Scientist: The target is a stress-response A/B barrel domain-containing protein from an unclassified Polynucleobacter: MKSTVANVAGYHHVSIYQLLPTALGASRTENTVKLRNWLNQIVANSPEIIGFELIQGNDSSDSANNILMRVVYRNTDGLAKTRSNPEHQKMMAWFSQVSDSKRMNVDYWVSA

The starting antibody Fv is: VH: QVQLLESGAELARPGASVKLSCKASGYTFSGFFMQWVRQRPGQGLEWIGAILPNNGITRYSQKFKGKATLTADTSSSTASMQLSSLASEDSAVYYCARLGEALDYWGQGTSVTVSS VL: DIQMTQSPSSLSASLGGKVTITCKANQDISSYLAWYQHKPGKGPRLLIYYADKLASGISSRFSGSGSGRDYSFSISNLEPEDAATYYCLQDYSYPFTFGGGTKLEIK

Predicted structure:
């Protein structure tokens, strides 16, 4: 019935993480905007990525400030291609300074 | 089944603008990049640009920056391309195509003719 | 920008025969290469993706091969419906670029 990026056929990389309340002289809100903009630029230059969403969790003690990121790649070679992209590497270095170290990831195929 | 239905032929004068549409069905429209490609008479295929409908991310060929503007309306599952400041060189057939494992589904094409 | 050189530009062949078309990139494109059939009045049709993967619903008479910069596409047991223009596309990086095309005539 309802279609989402989660149902897109491809190789899915799903991350759940939280940004720090303050990092590098900026608030969580400011760093979230920077993250979105940087991810959008990478996605726009990465034809190996066929789907993308970034979902903020509702405020609560269990989901407060959690972000769910889904990147759908054409295949596993696509994930490797993105990881070798210098702009992505630069973003990840910045991300390590503004995020909680408790990031969780899962990768899996969704078949057509 | 996946289908992309493009709008009808356009006849325009130099300097005008046209807006072409591509209505998608049979798949999650918002979740796939939509691409635009053209073919001028007697020429091969040229890539114009891409849009991801769920957040409006766009990428343009350098040649078409300022010429083409891509938009998407997820509520109607419709991607659109506006071509501005039309000139005779813009006369072509314009295709939309979905990016999956490749450009796997294409529209029938919309003919644009620019004449004085 | 990645340039694609497609050969030959035109080709004539007999029913039941086999043809081979090539595309060469000016840099390594890591098998991000697709092949399309294009007939007048219709949108292009995907035949082969990622250099050698057969697209859904496409006859196994169509095949692709290659890596790096050099790619080939073949049609076996030619049928009248195979008369068309064929294009390669690199989808490794933006901007996507097509080969110049090969017009196939069936005699």
């Amino acid at each position: 019935m309802k279609s989402t990026v989660a149902n897109v056929a491809g190789y899915h990389h799903v991350s759940i993480y939280q940004l720090l309340p303050t990092a590098l002289g900026a608030s969580r809100t400011e760093n979230t905007v920077k993250l979105r903009n940087w991810l959008n630029q990478i996605v726009a230059n990465s034809p190996e990525i066929i789907g993308f969403e970034l979902i903020q969790g509702n405020d609560s003690s269990d989901s407060a400030n959690n972000i769910l990121m889904r990147v759908v790649y054409r295949n596993t070679d696509g994930l490797a291609k993105t990881r070798s992209n210098p702009e992505h590497q630069k973003m990840m270095a910045w991300f390590s300074q503004v995020s909680d170290s408790k990031r969780m990831n899962v990768d899996y195929w969704v078949s057509a | 089944q996946v289908q992309l239905l493009e709008s009808g032929a356009e006849l325009a004068r130099p300097g005008a603008s046209v807006k072409l549409s591509c209505k998608a069905s049979g798949y999650t429209f918002s979740g796939f990049f939509m691409q635009w490609v053209r073919q001028r008479p007697g020429q091969g295929l040229e890539w114009i640009g891409a849009i991801l409908p769920n957040n409006g991310i766009t990428r343009y060929s350098q040649k078409f920056k300022g010429k083409a503007t891509l938009t998407a309306d997820t509520s109607s599952s419709t991607a659109s391309m506006q071509l501005s400041s039309l000139a005779s060189e813009d006369s072509a057939v314009y295709y939309c195509a979905r990016l999956g494992e490749a450009l796997d589904y294409w529209g029938q094409g919309t003919s644009v003719t620019v004449s004085s | 920008d990645i340039q694609m050189t497609q050969s030959p530009s035109s080709l004539s062949a007999s029913l039941g025969g086999k043809v081979t078309i090539t595309c060469k990139a000016n840099q390594d494109i890591s098998s991000y290469l697709a092949w399309y059939q294009h007939k007048p009045g219709k949108g292009p049709r995907l035949l082969i993706y990622y250099a050698d993967k057969l697209a859904s619903g496409i006859s196994s008479r169509f095949s692709g091969s290659g890596s790096g910069r050099d790619y080939s596409f073949s049609i076996s047991n030619l049928e009248p419906e195979d008369a068309a223009t064929y294009y390669c596309l690199q989808d490794y990086s933006y901007p996507f670029t097509f080969g110049g095309g090969t017009k196939l005539e069936i005699k």

Where does it sit?

Colleague: On the target helix bearing V43 and A44, the stretch from P47 to F52, the region from R74 to K81, and the N-terminus. Numbering is sequential along each chain; antibody residues are marked heavy or light, and the rest are the target's. Every structure and binding effect here is computed, not measured.

Scientist: Light F96 rests against P47. Is the F96Y mutant predicted to bind worse than the parent?

Colleague: Yes, far worse. Tyrosine still meets P47, but heavy T28 loses S3. Perhaps the added hydroxyl is poorly accommodated.

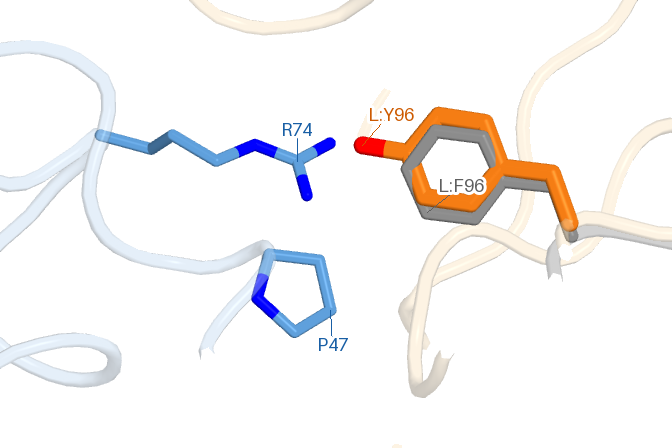
Light F96Y near P47 and R74, with the old side chain gray, the new one orange and target residues blue. These views use one predicted model apiece and draw its polar contacts as dashes; some don't hold up in repeat predictions, and the text doesn't count them.

Scientist: Heavy A102 only grazes R74. What is the forecast for A102G: help, hindrance or neither?

Colleague: A hindrance. Glycine makes no stable contact, and heavy T28, N54 and I57 lose interactions. A floppier CDR-H3 may shift the pose.

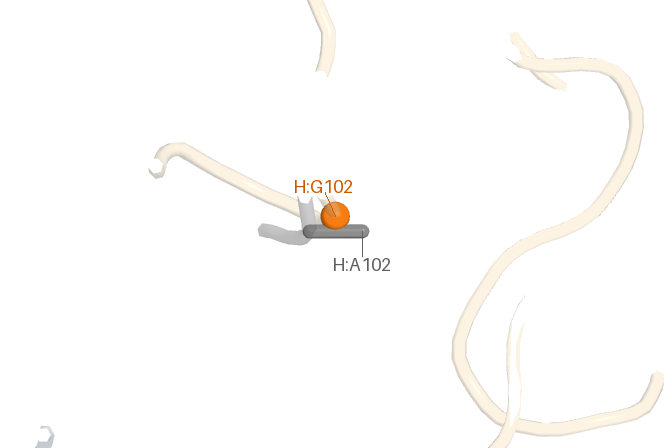
Heavy A102G, old binder overlaid on the new pose, with no target residue near enough to draw.

Scientist: Heavy F32 touches V8, heavy F33 covers V43 and I50, heavy L99 meets I50, and heavy G100 skims I50 and R74. Does predicted binding improve with F32Y, F33L, L99E and G100R together?

Colleague: No, it is far worse. Heavy E99 forms a salt bridge with R74, but heavy L33 keeps only I50, heavy Y32 just brushes A9, and heavy R100 finds no steady partner. Lost hydrophobic packing may outweigh the charge pair.

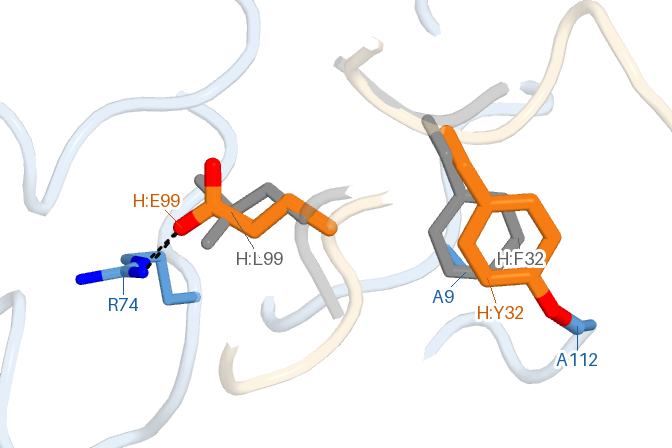
Heavy F32Y and L99E near A9 and R74, old binder overlaid on the new pose.

Scientist: Would heavy F33Y alone, at that contact with V43 and I50, leave predicted binding unaffected?

Colleague: No, it drops sharply, and no reliable pose emerges. That greasy patch probably disfavors a hydroxyl.

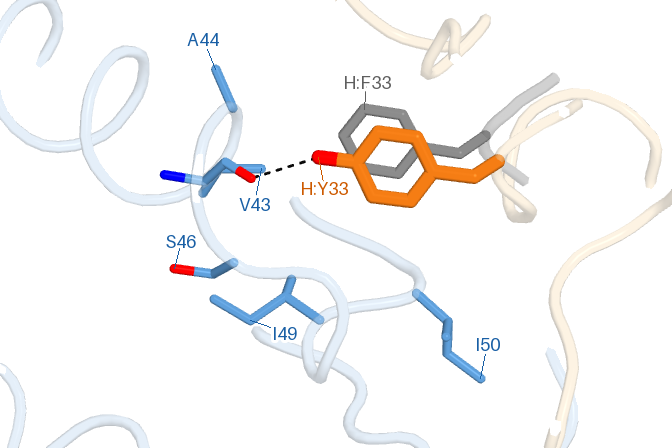
Heavy F33Y near V43, A44 and I50.

Scientist: Heavy R59 hydrogen-bonds to N45. Is R59W expected to be worse?

Colleague: Yes, much worse, with the docking left uncertain. A rigid indole presumably cannot replace arginine's flexible polar reach.

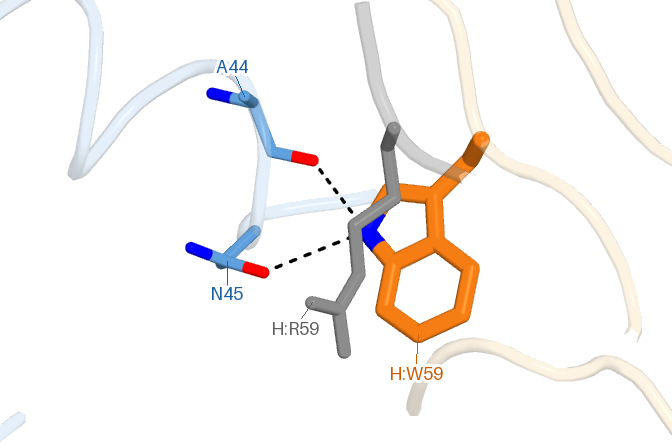
Heavy R59W beside A44 and N45.

Scientist: Heavy F32 contacts V8, heavy L52 grazes I50 and F52, heavy G100 skims I50 and R74, and light Y94 lies on A44, N45 and P47. What is the computed verdict on heavy F32L, L52V and G100V with light Y94H?

Colleague: A hindrance. Heavy L32 adds I50, heavy V100's backbone bonds to R74, and light H94 bonds to A44's backbone. However, light H94 gives up N45, and heavy V52 has no lasting contact. The blame cannot be assigned to one mutation.

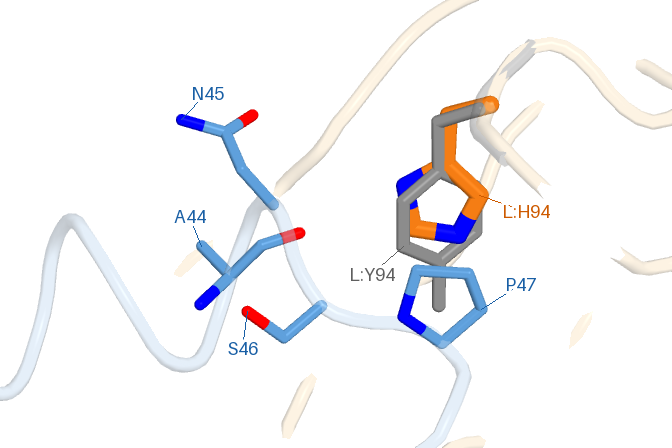
Light Y94H beside A44, N45 and P47.

Scientist: Does heavy L52S, at that marginal contact with I50 and F52, improve predicted binding?

Colleague: No, it is worse. Serine falls out of contact, and heavy I57 loses V43. Leucine's bulk may brace its neighbors.

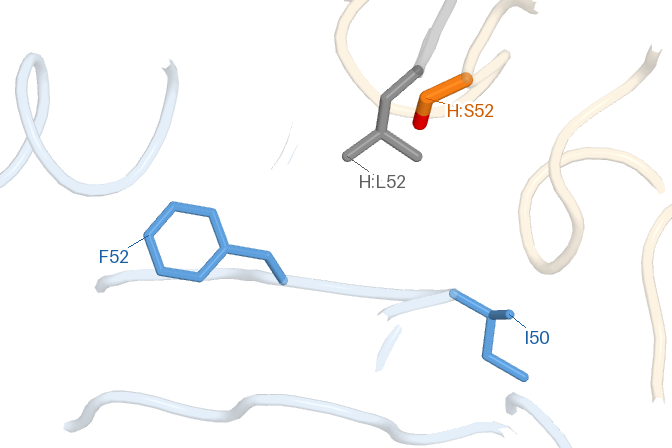
Heavy L52S near I50 and F52.

Scientist: Heavy I57 sits against N40, V43 and A44. Is I57P expected to make no difference?

Colleague: No, predicted binding falls steeply. Proline misses V43, and heavy N54 loses its bond to F52's backbone, suggesting a distorted CDR-H2.

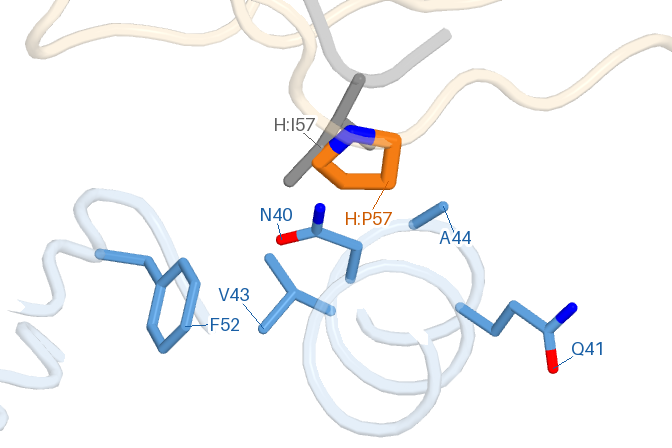
Heavy I57P near N40, V43 and A44.

Scientist: Heavy L99 leans on I50. Is L99Y predicted to be worse?

Colleague: No, better, and it becomes the parent. Tyrosine keeps I50, lies against R74, and hydrogen-bonds to R74 and P47's backbone. Light Y32 also gains a bond to N75. Unlike the earlier glutamate, it offers both packing and polar bonding, which likely suits this mixed surface.

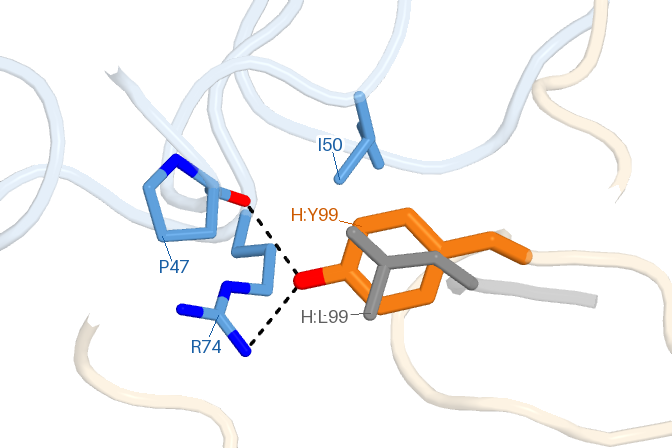
Heavy L99Y among P47, I50 and R74.

Scientist: Heavy N55 hardly reaches N40 and F52. Is N55E modelled as a help, a hindrance or neither?

Colleague: A help, so it is carried forward. Glutamate forms a salt bridge with R36, contacts F52 and E53, and bonds to L54's backbone. Heavy L52 and I57 settle onto F52 too. Extra length and negative charge probably anchor the loop.

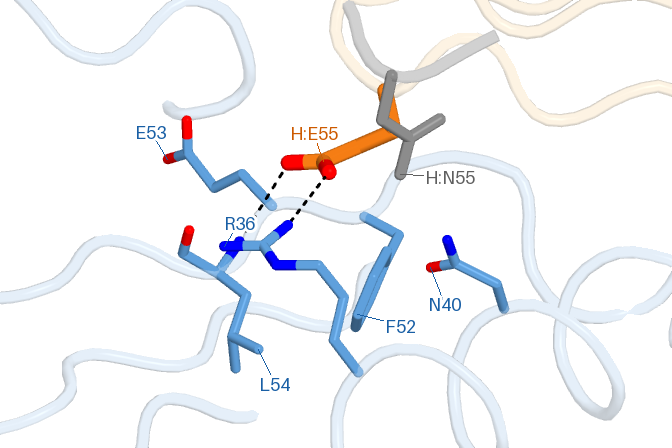
Heavy N55E near R36, F52, E53 and L54.

Scientist: Heavy N54 hydrogen-bonds to T4 and F52's backbone. Is predicted binding better with N54I?

Colleague: No, worse. Isoleucine touches V5 but loses those bonds. The exposed strand edge seems to want a polar partner.

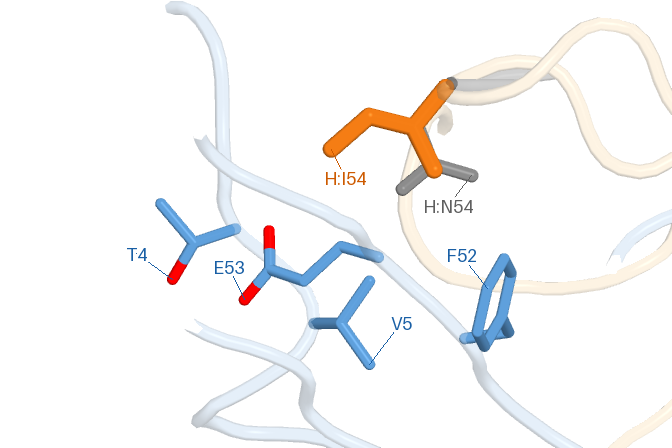
Heavy N54I near T4, V5 and F52.

Scientist: Heavy G31 brushes the N-terminus, I50 and G51; heavy F33 covers V43 and I50; heavy G100 skims I50 and R74; and heavy E101's backbone bonds to R74. Would G31A, F33I, G100H and E101Y together leave predicted binding unchanged?

Colleague: No, it rises, giving a new parent. Heavy A31 packs against T4 and V5, and heavy I33 retains I50. Heavy H100 and Y101 bond to the backbones of A9 and G10 respectively, and the tyrosine also contacts I50 and R74. The broader grip apparently offsets light-chain bonds lost to D77 and G78, though the credit belongs to the set.

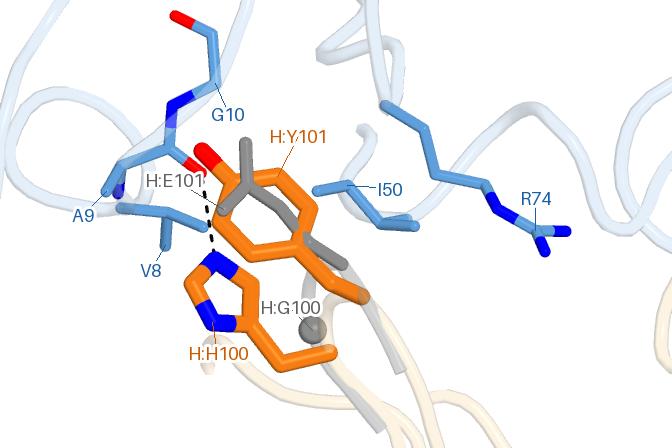
Heavy E101Y and G100H near A9, G10, I50 and R74.

Scientist: Heavy A31 meets T4 and V5; heavy I57 spans N40, V43, A44 and F52; heavy R59 holds A44 and N45; and light Y94 covers A44 through P47. Is heavy A31I, I57L and R59T with light Y94F predicted to be worse?

Colleague: Yes, far worse, with no trustworthy pose. Disturbing several contacts around A44 at once may be responsible, but no culprit is isolated.

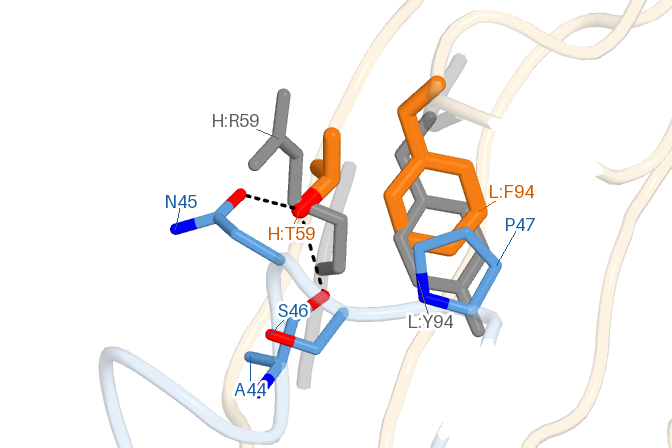
Light Y94F and heavy R59T near A44, N45 and P47.

Scientist: Heavy H100 contacts A9 and bonds to its backbone. What is the predicted verdict on reverting it, H100G?

Colleague: A hindrance. Glycine merely skims I50 and R74, while heavy Y101 loses G10 and I50, gaining a backbone bond to R74. Histidine therefore contributes, probably in part by positioning that tyrosine.

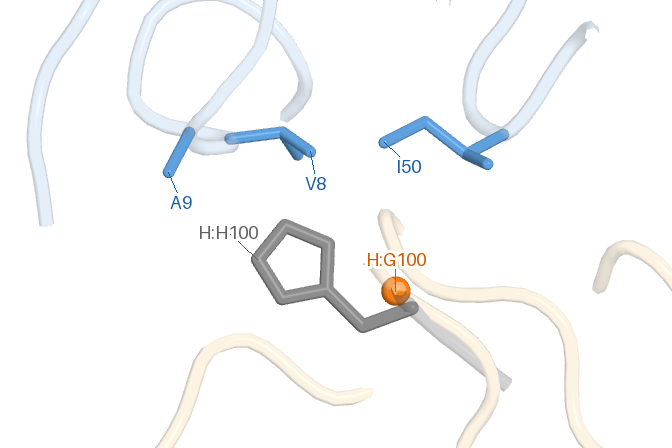
Heavy H100G near V8, A9 and I50.

Scientist: Heavy A31 touches T4 and V5, heavy I33 meets I50, heavy E55 pairs with R36, and heavy H100 holds A9. Do A31S, I33V, E55Y and H100W together improve predicted binding?

Colleague: No, it is far worse, and the placement is unreliable. Removing the salt bridge could matter, but the effects cannot be separated.

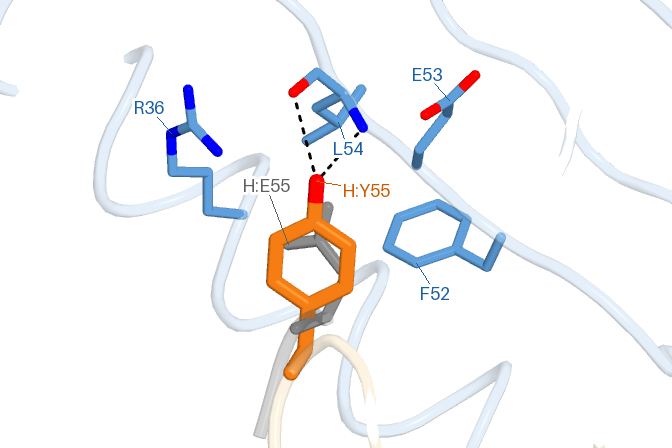
Heavy E55Y near R36, F52 and L54.

Scientist: Which design comes out best?

Colleague: The one with heavy G31A, F33I, N55E, L99Y, G100H and E101Y. It is predicted to bind far better than the start, with a confident interface: VH: QVQLLESGAELARPGASVKLSCKASGYTFSAFIMQWVRQRPGQGLEWIGAILPNEGITRYSQKFKGKATLTADTSSSTASMQLSSLASEDSAVYYCARYHYALDYWGQGTSVTVSS VL: DIQMTQSPSSLSASLGGKVTITCKANQDISSYLAWYQHKPGKGPRLLIYYADKLASGISSRFSGSGSGRDYSFSISNLEPEDAATYYCLQDYSYPFTFGGGTKLEIK

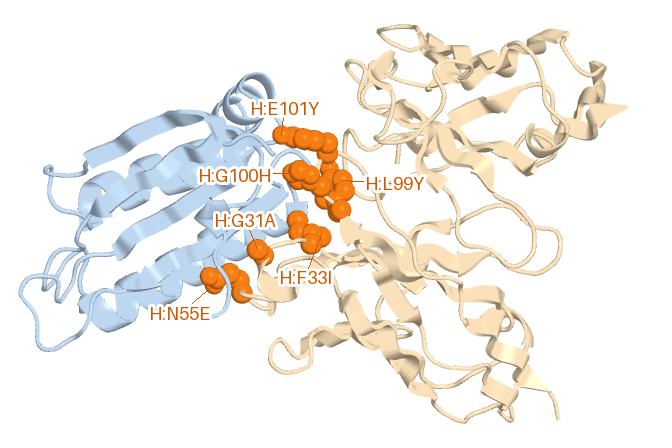
The final complex, target pale blue and binder pale orange, with changed side chains as orange spheres.

Scientist: So what does this target want?

Colleague: The predictions favor hydrophobic side chains at heavy 33, 52 and 57 over I50, F52 and V43, and an acid at heavy 55 facing R36. They favor tyrosine at heavy 99 to combine packing with hydrogen bonding, and histidine at heavy 100 beside tyrosine at 101 to engage the A9 and G10 backbone. Heavy N54 and R59 supply polar contacts worth keeping, and light D91 pairs with R74 while light Y94 and F96 cover P47.

They disfavor tyrosine at heavy 33 or light 96, proline at heavy 57, isoleucine at heavy 54, tryptophan at heavy 59, and shrinking heavy 52, 100 or 102, even where the side chain hardly touches the target.